# Antibody Fv edits against a Sigma-70 family sigma factor

The target was a Sigma-70 family RNA polymerase sigma factor from Actinomycetes.

Target sequence: MSPEDDQAFERLYYLWHPRVLAYVLRRVRVDQAADIVEEVFLIAWRRRAAVPAEALPWLLVTARNLVSEELRRHRRRDALAQALALSERNDTTPGADVIAIERLTVLEALSELSEKDREALIMTVWDGLTAAEAARVVGCSSTAFAVRLHRARRRLAAALDGSSRQGRVIGPERSAAGTPSSPSEVLE

Starting Fv, with heavy (HC) and light (LC) chains each numbered sequentially: VH: QVQLVQSGAEVKKPGSSVKVSCKSSGGFFDNYLISWVRQAPGQGLDWMGGIIPNYGMPAYAQKFQGRVTISADIFSNTAYMELNSLTSEDTAVYFCARIDINSPNYAFDVWGQGTTVTVSS VL: QSALTQPPAVSGTPGQRVTISCSGSDSKFRYVGLNWYQQFPGTAPKLLIYSNDERPSVVPDRFSGSKSGTSASLAISGLQSEDEAEYYCAALIPGPLTVVFGGGTQLTVL

The two are predicted to dock like this:
């Protein structure tokens, strides 16, 4: 093993570990996330000759495969269920923020979507991936991903319309890049 | 624009605990490492720990391990830091600050105004 | 002692160029980005430099950063009295995610 291989791998690890961790945390329970992230980077080390210069999509394909295997073992989606469960624990908090209530409305609507539609939205809105990066993660063309994303946005809008009829408040506030503050920001 | 607004100053007795809040206005916490940084009078910045909210996985500086609990609540868009077994050495200004995990710069882009905690008998 | 070492104080006169060093004790600092923060008394720190040498648009171009290996520098050219402040280098370290600050450097403008 050469010193150049060690240095290249350490650079890749320190640059991308936080992004891979955030991606995994959105999709699995926290007690499983660290092991999955470590396995991603063990695979990257073993297959280091195959890791491209633009490493993030490759790392996230690897993470996606490990997450899919983990979710099969548990027969459900843990990250969305965890977010909704946390909201139940805090639903008695006085003076709840309008932005926080709107976030819960979006999460509930996302839970009604198909896995493919939900994943397209999560990758672009929360994971901060470009359409090209997200297309590489799912294994389709950028054009095909754009069509999927457009469809997913329309279906989210329909789900949010159903939630609005249940009396939930949907405000116009916006968040920093990559984290929406309102349903309209997600749909853009 | 995003702001981090912290709870007000606290005066505490030795042996007690303090819980400081940090509310984000103008945005979600989801994609951020929310950190707590303290600064004793005349001293430097001392990272206490952080959390990516609603997904768990807090990390703590070894100096504070066992005495600090960091948590977040997406319903209120608020992060919390609780420090137990206070001594006079814990008298400091406590800041919250955030790092956008999706940004490769990994820098604190927004800071709270700070919360002064005074521990005296 | 911090894993990022800064001199406790530096001084200069208006118009001069000053540098503030930041040295990492561990080889991991070769690979992480270094950020710099400016803090005036009684206020929160503000981001000055990120990713070793990048500058937010609101920060004057007389502030610059550099990094070679585990050693980094903040340079301030055309020193002004308003630059008198405390300066910190910092880095995010993965697995688990932690943040390391340097000990801080008090800049005095004579």
């Amino acid at each position: 093993m050469s010193p150049e291989d060690d240095q290249a791998f350490e650079r890749l690890y320190y640059l991308w570990h936080p992004r891979v961790l955030a991606y995994v945390l959105r999709r699995v329970r926290v007690d499983q996330a660290a092991d999955i992230v470590e396995e991603v980077f063990l695979i990257a080390w073993r297959r280091r000759a195959a890791v491209p210069a633009e490493a993030l999509p490759w790392l996230l394909v690897t993470a996606r495969n490990l997450v899919s295997e983990e979710l099969r073992r548990h027969r459900r989606r843990d990250a969305l269920a965890q977010a909704l469960a946390l909201s139940e624990r805090n639903d008695t908090t006085p003076g709840a923020d309008v932005i926080a209530i709107e976030r819960l409305t979006v999460l509930e609507a996302l839970s009604e979507l198909s896995e493919k539609d939900r994943e397209a939205l999560i990758m672009t809105v929360w994971d901060g991936l470009t359409a090209a990066e997200a297309a590489r993660v799912v294994g389709c063309s950028s054009t095909a991903f754009a069509v999927r994303l457009h469809r997913a946005r329309r279906r989210l809008a329909a789900a949010l319309d159903g939630s609005s009829r249940q009396g939930r408040v949907i405000g116009p506030e916006r968040s920093a890049a990559g984290t929406p503050s309102s349903p309209s920001e997600v749909l853009e | 624009q995003v702001q981090l607004v912290q709870s007000g100053a606290e005066v505490k007795k030795p042996g007690s605990s303090v819980k400081v809040s940090c509310k984000s206005s103008g945005g979600f916490f989801d994609n951020y490492l929310i950190s707590w940084v303290r600064q004793a009078p005349g001293q430097g910045l001392d990272w206490m720990g952080g959390i990516i909210p609603n997904y768990g996985m807090p990390a703590y500086a070894q100096k504070f391990q066992g005495r600090v609990t960091i948590s977040a609540d997406i319903f209120s868009n608020t992060a919390y830091m609780e420090l137990n077994s206070l001594t006079s050495e814990d008298t400091a200004v406590y800041f919250c600050a955030r790092i956008d995990i999706n940004s490769p710069n990994y820098a604190f882009d927004v800071w709270g105004q700070g919360t002064t905690v005074t521990v005296s008998s | 002692q911090s894993a990022l070492t800064q001199p406790p104080a530096v001084s200069g006169t208006p118009g001069q160029r000053v540098t503030i060093s930041c040295s990492g004790s561990d080889s991991k600092f070769r690979y992480v980005g270094l950020n710099w923060y400016q803090q005036f008394p009684g206020t929160a720190p503000k981001l000055l430099i990120y990713s070793n040498d990048e500058r937010p648009s609101v920060v004057p171009d007389r502030f610059s950063g550099s990094k070679s290996g585990t050693s980094a520098s903040l340079a301030i050219s055309g020193l002004q009295s308003e630059d008198e402040a405390e300066y910190y280098c910092a880095a995010l370290i993965p697995g688990p995610l932690t943040v390391v600050f340097g000990g801080g450097t008090q800049l005095t403008v004579l």

Nothing was measured in a laboratory: every structure and every effect on binding was a computed prediction.

## LC Leu97 to Gly

For LC Leu97 to Gly, the model expected binding to fall steeply. In CDR-L3, the leucine had rested against Pro18 and Leu21 on a target helix. With glycine, the antibody could no longer be placed reliably, suggesting that this nonpolar patch needed a side chain to cover it.

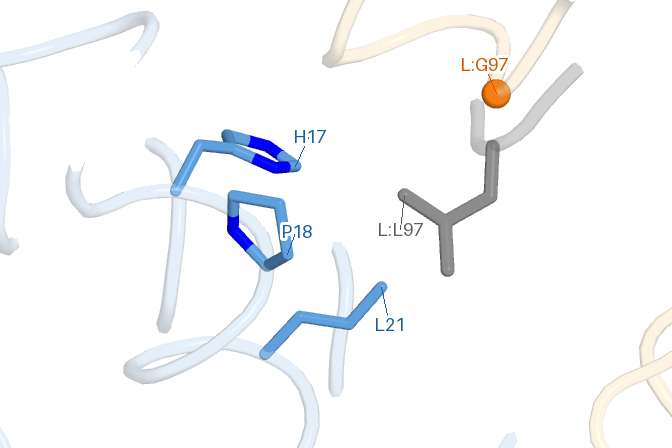
LC Leu97 to Gly beside target His17, Pro18 and Leu21, with the old side chain gray, the new orange and target residues blue. These views use one predicted model apiece and draw its polar contacts as dashes; the text follows the consensus of the predictions, so the two can differ.

## HC Tyr106 to Leu

HC Tyr106 to Leu was a large predicted loss for binding. This CDR-H3 tyrosine had hydrogen-bonded to the backbone of target Leu15 and lain against target Pro18. Leucine offered neither hydroxyl nor ring, which may explain why no dependable binding arrangement emerged.

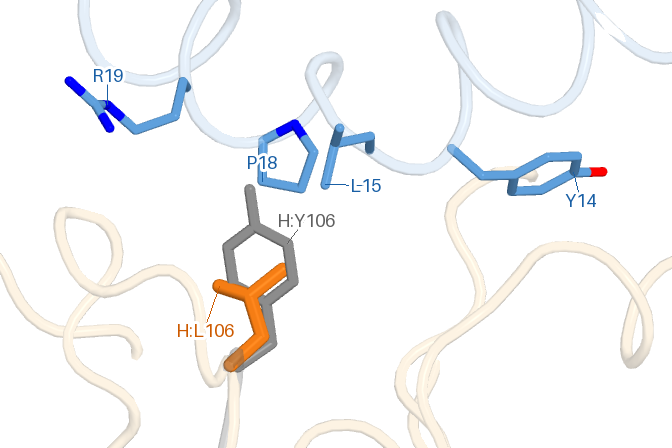
HC Tyr106 to Leu, overlaid on the earlier pose, with target Tyr14, Leu15, Pro18 and Arg19.

## LC Val32 to Tyr

Against the running best, still the starting design, LC Val32 to Tyr was predicted to lose heavily on binding. The CDR-L1 valine had touched target Tyr14, whereas the variant's placement was uncertain. A bulky ring may have overcrowded a space suited to a compact side chain.

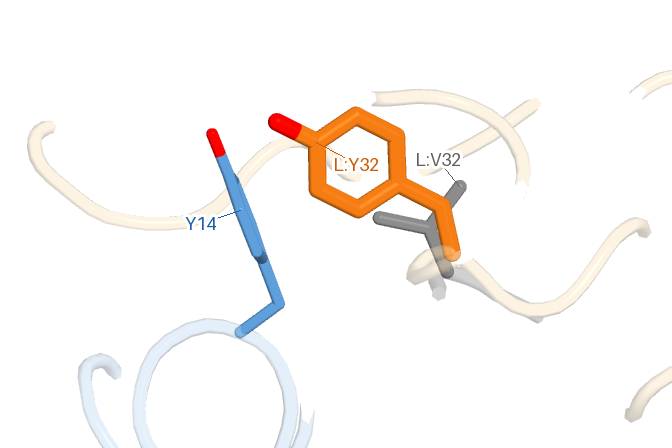
LC Val32 to Tyr, overlaid on the earlier pose, with target Tyr14.

## LC Tyr31 to Asp

Binding was expected to drop sharply with LC Tyr31 to Asp. The CDR-L1 tyrosine had spanned target Gln7, Glu10, Arg11 and Tyr14, hydrogen-bonding to Glu10. Aspartate gave no trustworthy complex, plausibly because it removed nonpolar surface and brought negative charge near that glutamate.

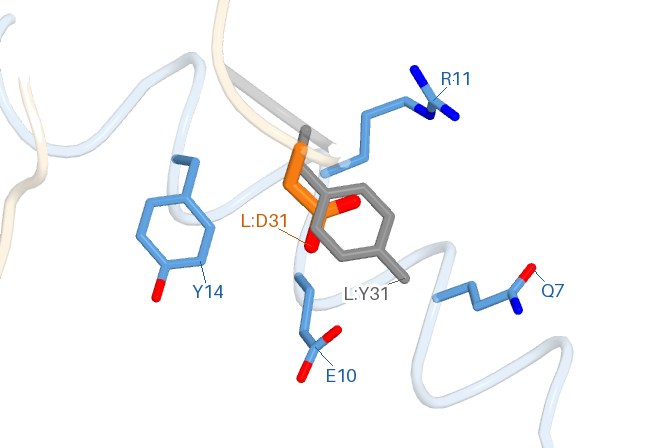
LC Tyr31 to Asp, overlaid on the earlier pose, with target Gln7, Glu10, Arg11 and Tyr14.

## HC Tyr106 to Arg and LC Tyr31 to Ile

Together, HC Tyr106 to Arg and LC Tyr31 to Ile were a severe loss for modelled binding. They removed the rings that had met target Pro18 and Tyr14, respectively, along with the hydrogen bonds to the target's Leu15 backbone and Glu10. The binding orientation became uncertain, and neither edit could be singled out.

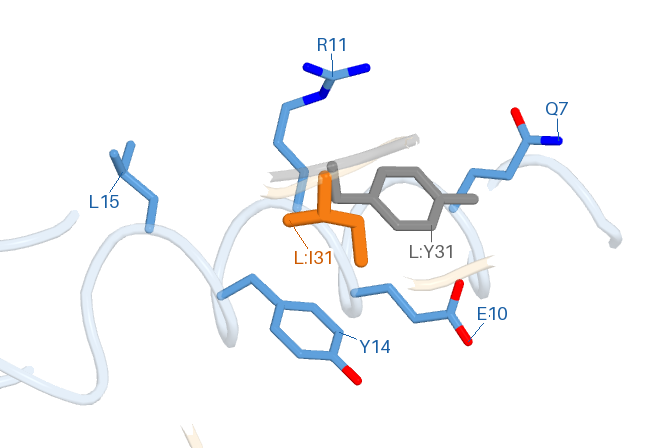
LC Tyr31 to Ile, overlaid on the earlier pose, with target Gln7, Glu10, Arg11, Tyr14 and Leu15.

## LC Tyr31 to Gln

LC Tyr31 to Gln fell far behind the running best in predicted binding. Although neutral and able to hydrogen-bond, glutamine also left the complex poorly defined. Charge alone therefore seemed unlikely to explain the aspartate result; lost nonpolar packing around target Tyr14 fitted both.

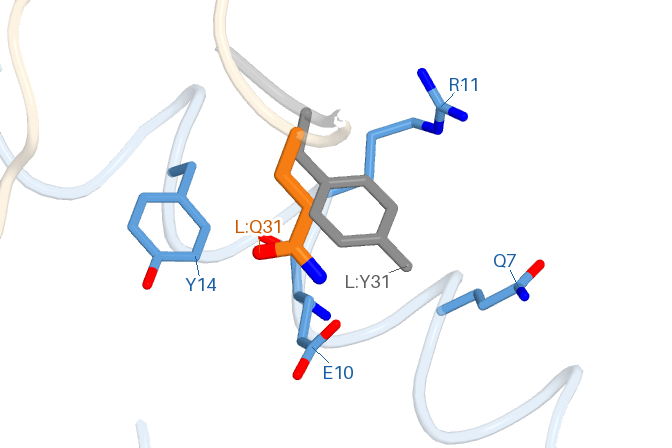
LC Tyr31 to Gln, overlaid on the earlier pose, with target Gln7, Glu10, Arg11 and Tyr14.

## HC Asn31 to Leu and LC Leu97 to Tyr

For HC Asn31 to Leu with LC Leu97 to Tyr, the model expected binding to fall. In CDR-H1, leucine traded hydrogen bonds to target Arg26 and the Trp126 backbone for packing against target Leu25 and Arg26. The new tyrosine still covered target Pro18 and Leu21 and hydrogen-bonded to His17. Elsewhere, HC Tyr55 exchanged target Arg26 for Val30, and HC Ile74 left target Arg103. Either edit could have been responsible.

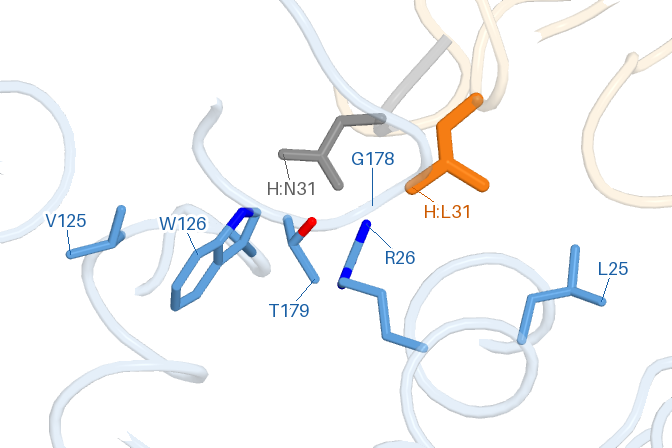
HC Asn31 to Leu with target Leu25, Arg26, Val125 and Trp126.

## LC Thr98 to Val

LC Thr98 to Val was a major computed loss for binding. The threonine had made no consistent target contact, so contacts did not explain why the variant lacked a reliable placement. Its hydroxyl may have helped shape CDR-L3.

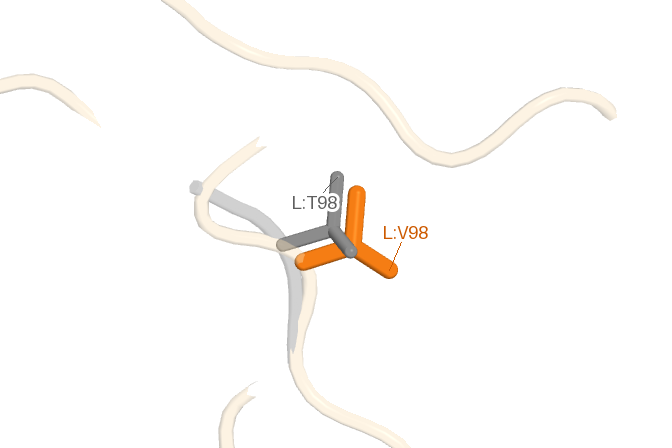
LC Thr98 to Val, with no target residue near enough to draw.

## HC Ile101 to Leu

Against the running best, HC Ile101 to Leu likely won on binding in the prediction, and it was carried forward. In CDR-H3, isoleucine had packed against target Pro18 and Ala22, while leucine only brushed those residues and Arg19. Lighter contact did not explain the gain, though moving the branch away from the backbone may have eased the loop's fit.

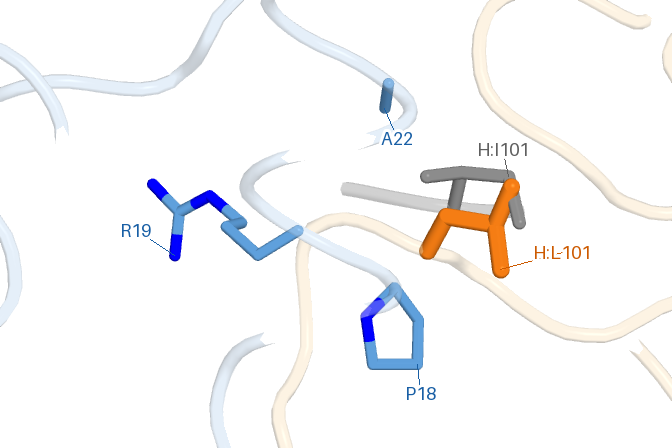
HC Ile101 to Leu with target Pro18, Arg19 and Ala22.

## HC Tyr55 to Leu and LC Tyr31 to Val

Binding was expected to weaken with HC Tyr55 to Leu and LC Tyr31 to Val. In CDR-H2, leucine retained packing against target Leu25 and Arg26 but lost the tyrosine's hydrogen bond to Arg26. Valine reached the same target residues as its predecessor, so a smaller nonpolar group could apparently occupy that site. The antibody also shifted on the target, and the two edits' contributions remained inseparable.

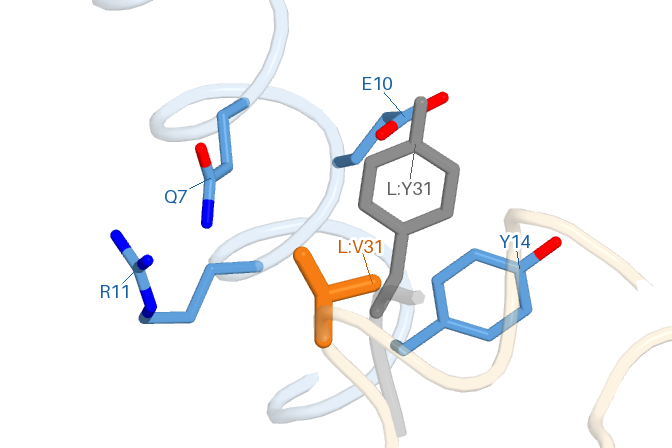
LC Tyr31 to Val with target Gln7, Glu10, Arg11 and Tyr14.

## HC Ile52 to Glu and LC Arg30 to Tyr

The pairing of HC Ile52 to Glu and LC Arg30 to Tyr was a predicted loss for binding. The CDR-H2 glutamate pressed against target Leu25, which isoleucine had only grazed. The CDR-L1 tyrosine skimmed target Arg11, whereas arginine had made no lasting contact. Placing charge against a leucine may have been costly, but that edit was not isolated.

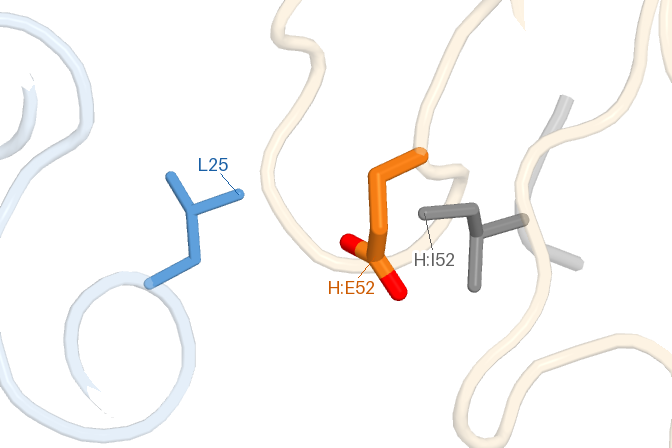
HC Ile52 to Glu with target Leu25.

## HC Asn31 to Ala and HC Asp100 to Ser

HC Asn31 to Ala with HC Asp100 to Ser was predicted to outbind the running best, and both edits were kept. Alanine surrendered the hydrogen bonds to target Arg26 and the Trp126 backbone, only lightly touching target Ala22 and Arg26. Neither residue at HC 100, in CDR-H3, steadily contacted the target.

Meanwhile, HC Asp30 moved its salt bridge from target Arg103 to Arg26, and HC Asn102 gained a hydrogen bond to Arg26 while losing packing against target Arg19. This regrouping around Arg26 may have driven the gain, which neither edit could claim alone.

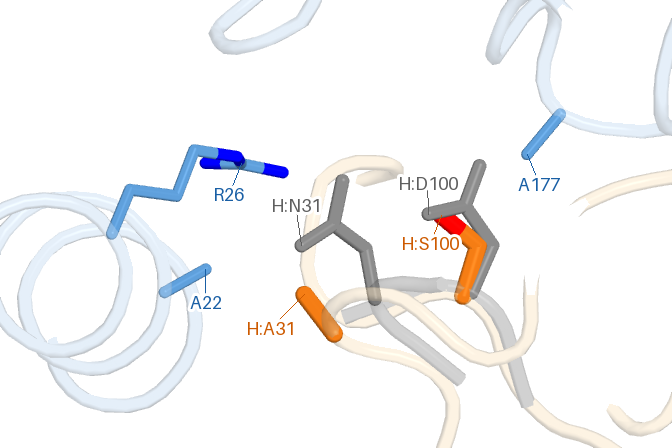
HC Asn31 to Ala and HC Asp100 to Ser, with the old binder overlaid on the new pose, near target Ala22, Arg26 and Ala177.

## LC Tyr31 to Thr and LC Gly95 to Thr

For LC Tyr31 to Thr with LC Gly95 to Thr, the model expected a steep decline in binding. LC Thr31 kept target Glu10, Arg11 and Tyr14 but missed Gln7. In CDR-L3, LC Thr95 hydrogen-bonded to target Tyr13, which glycine had scarcely reached, and HC Phe75 gained contact with target Leu104. However, HC Asn102 lost its bond to target Arg26, while LC Leu92 and LC Leu97 left target Pro18 and Leu21, respectively. These losses, attributable only to the pair, probably outweighed the additions.

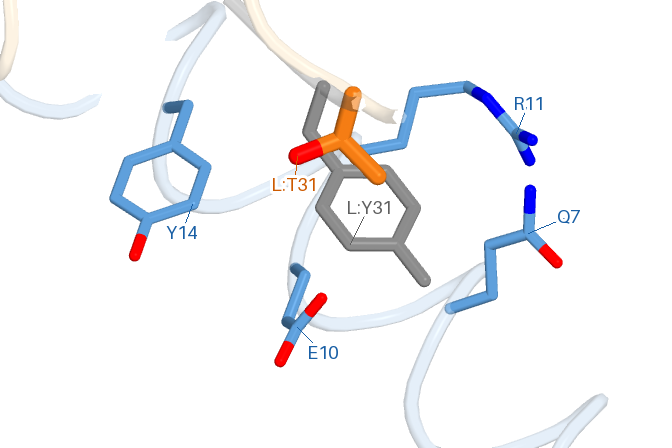
LC Tyr31 to Thr with target Gln7, Glu10, Arg11 and Tyr14.

## HC Pro58 to Lys

HC Pro58 to Lys was a predicted gain for binding and joined the running best. Neither residue held a target contact, yet packing appeared between HC Asp30 and target Trp126, HC Asn54 and target Arg103, and HC Asn102 and target Arg19. Releasing proline's backbone constraint may have let CDR-H2 and its neighbours settle closer.

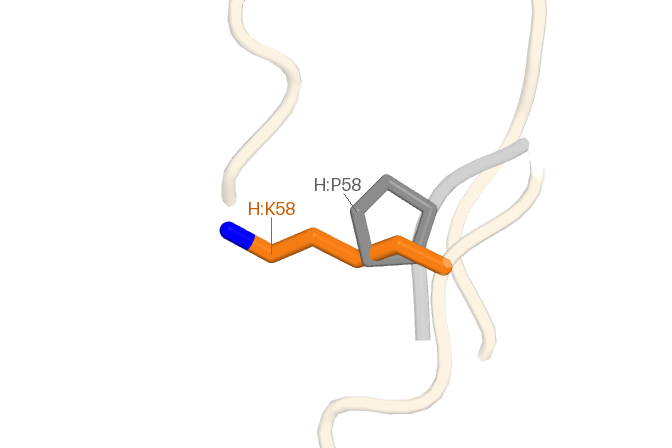
HC Pro58 to Lys, with no target residue near enough to draw.

## LC Pro94 to Phe

Against the running best, LC Pro94 to Phe lost by a wide margin in modelled binding. The CDR-L3 proline had nestled against target Tyr14, His17 and Pro18; phenylalanine lost Tyr14. Although LC Tyr31 gained a hydrogen bond to target Glu10, HC Asn54, Met57 and Asn102 lost packing against target Arg103, Leu25 and Arg19, respectively. Added bulk or altered loop shape may have unsettled both chains.

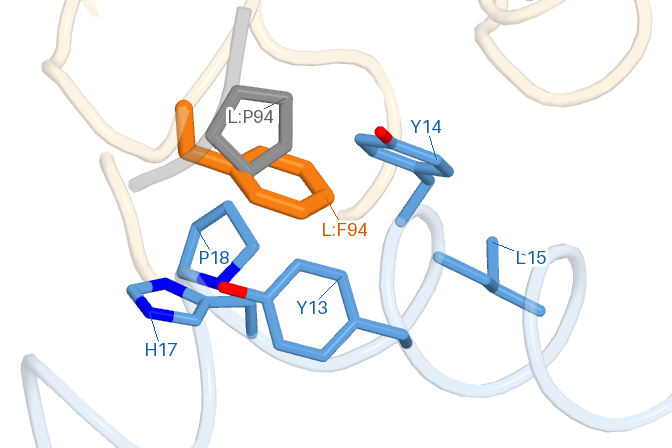
LC Pro94 to Phe with target Tyr13, Tyr14, Leu15, His17 and Pro18.

## HC Ala31 to Gly

With HC Ala31 to Gly, binding was expected to fall. Glycine still grazed target Arg26 but no longer Ala22. HC Ile52 gained packing against target Leu25, while HC Asn54, Leu101 and Asn102 lost theirs against target Arg103, Pro18 and Arg19, respectively. Alanine's methyl group may have steadied CDR-H1.

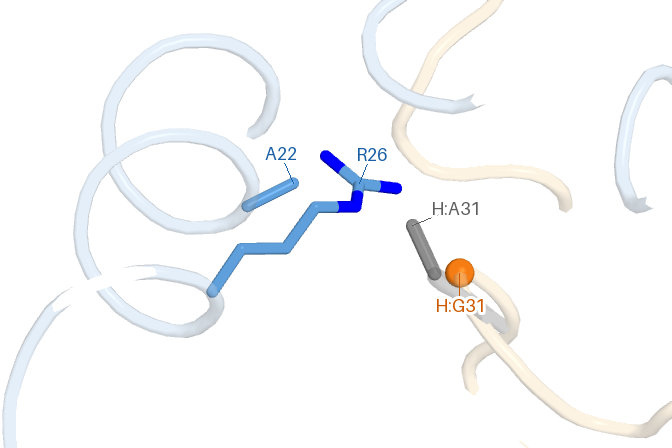
HC Ala31 to Gly with target Ala22 and Arg26.

## The final design

The best design combined HC Ile101 to Leu, HC Asn31 to Ala, HC Asp100 to Ser and HC Pro58 to Lys. Its interface was confidently modelled, and its predicted binding far exceeded that of the start.

Final sequence: VH: QVQLVQSGAEVKKPGSSVKVSCKSSGGFFDAYLISWVRQAPGQGLDWMGGIIPNYGMKAYAQKFQGRVTISADIFSNTAYMELNSLTSEDTAVYFCARISLNSPNYAFDVWGQGTTVTVSS VL: QSALTQPPAVSGTPGQRVTISCSGSDSKFRYVGLNWYQQFPGTAPKLLIYSNDERPSVVPDRFSGSKSGTSASLAISGLQSEDEAEYYCAALIPGPLTVVFGGGTQLTVL

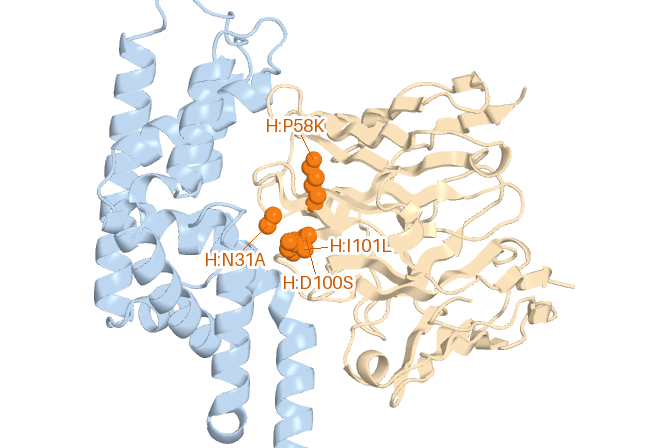
The final complex, with the target pale blue, the binder pale orange and side chains differing from the start as orange spheres.

## What the predictions favored

The predictions favored close, largely nonpolar coverage of the target helix bearing Tyr14, Pro18 and Leu21. This came from tyrosine at LC 31, compact valine and proline at LC 32 and 94, and leucines at LC 92, LC 97 and HC 101. Tyrosine at HC 106 added both packing and a hydrogen bond to the target's Leu15 backbone.

Farther along, HC Tyr55 and Met57 covered target Leu25, while target Arg26 took polar partners, HC Asp30 and Asn102, with alanine preferred over glycine at HC 31. Framework HC Lys23 and Phe75 also met target Asp97, though neither was varied.

Edits to avoid included short or polar replacements for LC Tyr31, large rings at LC 32 or 94, and removal of the HC 106 tyrosine or LC 97 side chain. Positions without target contact mattered too: the predictions favored keeping LC Thr98 and replacing HC Pro58 with lysine.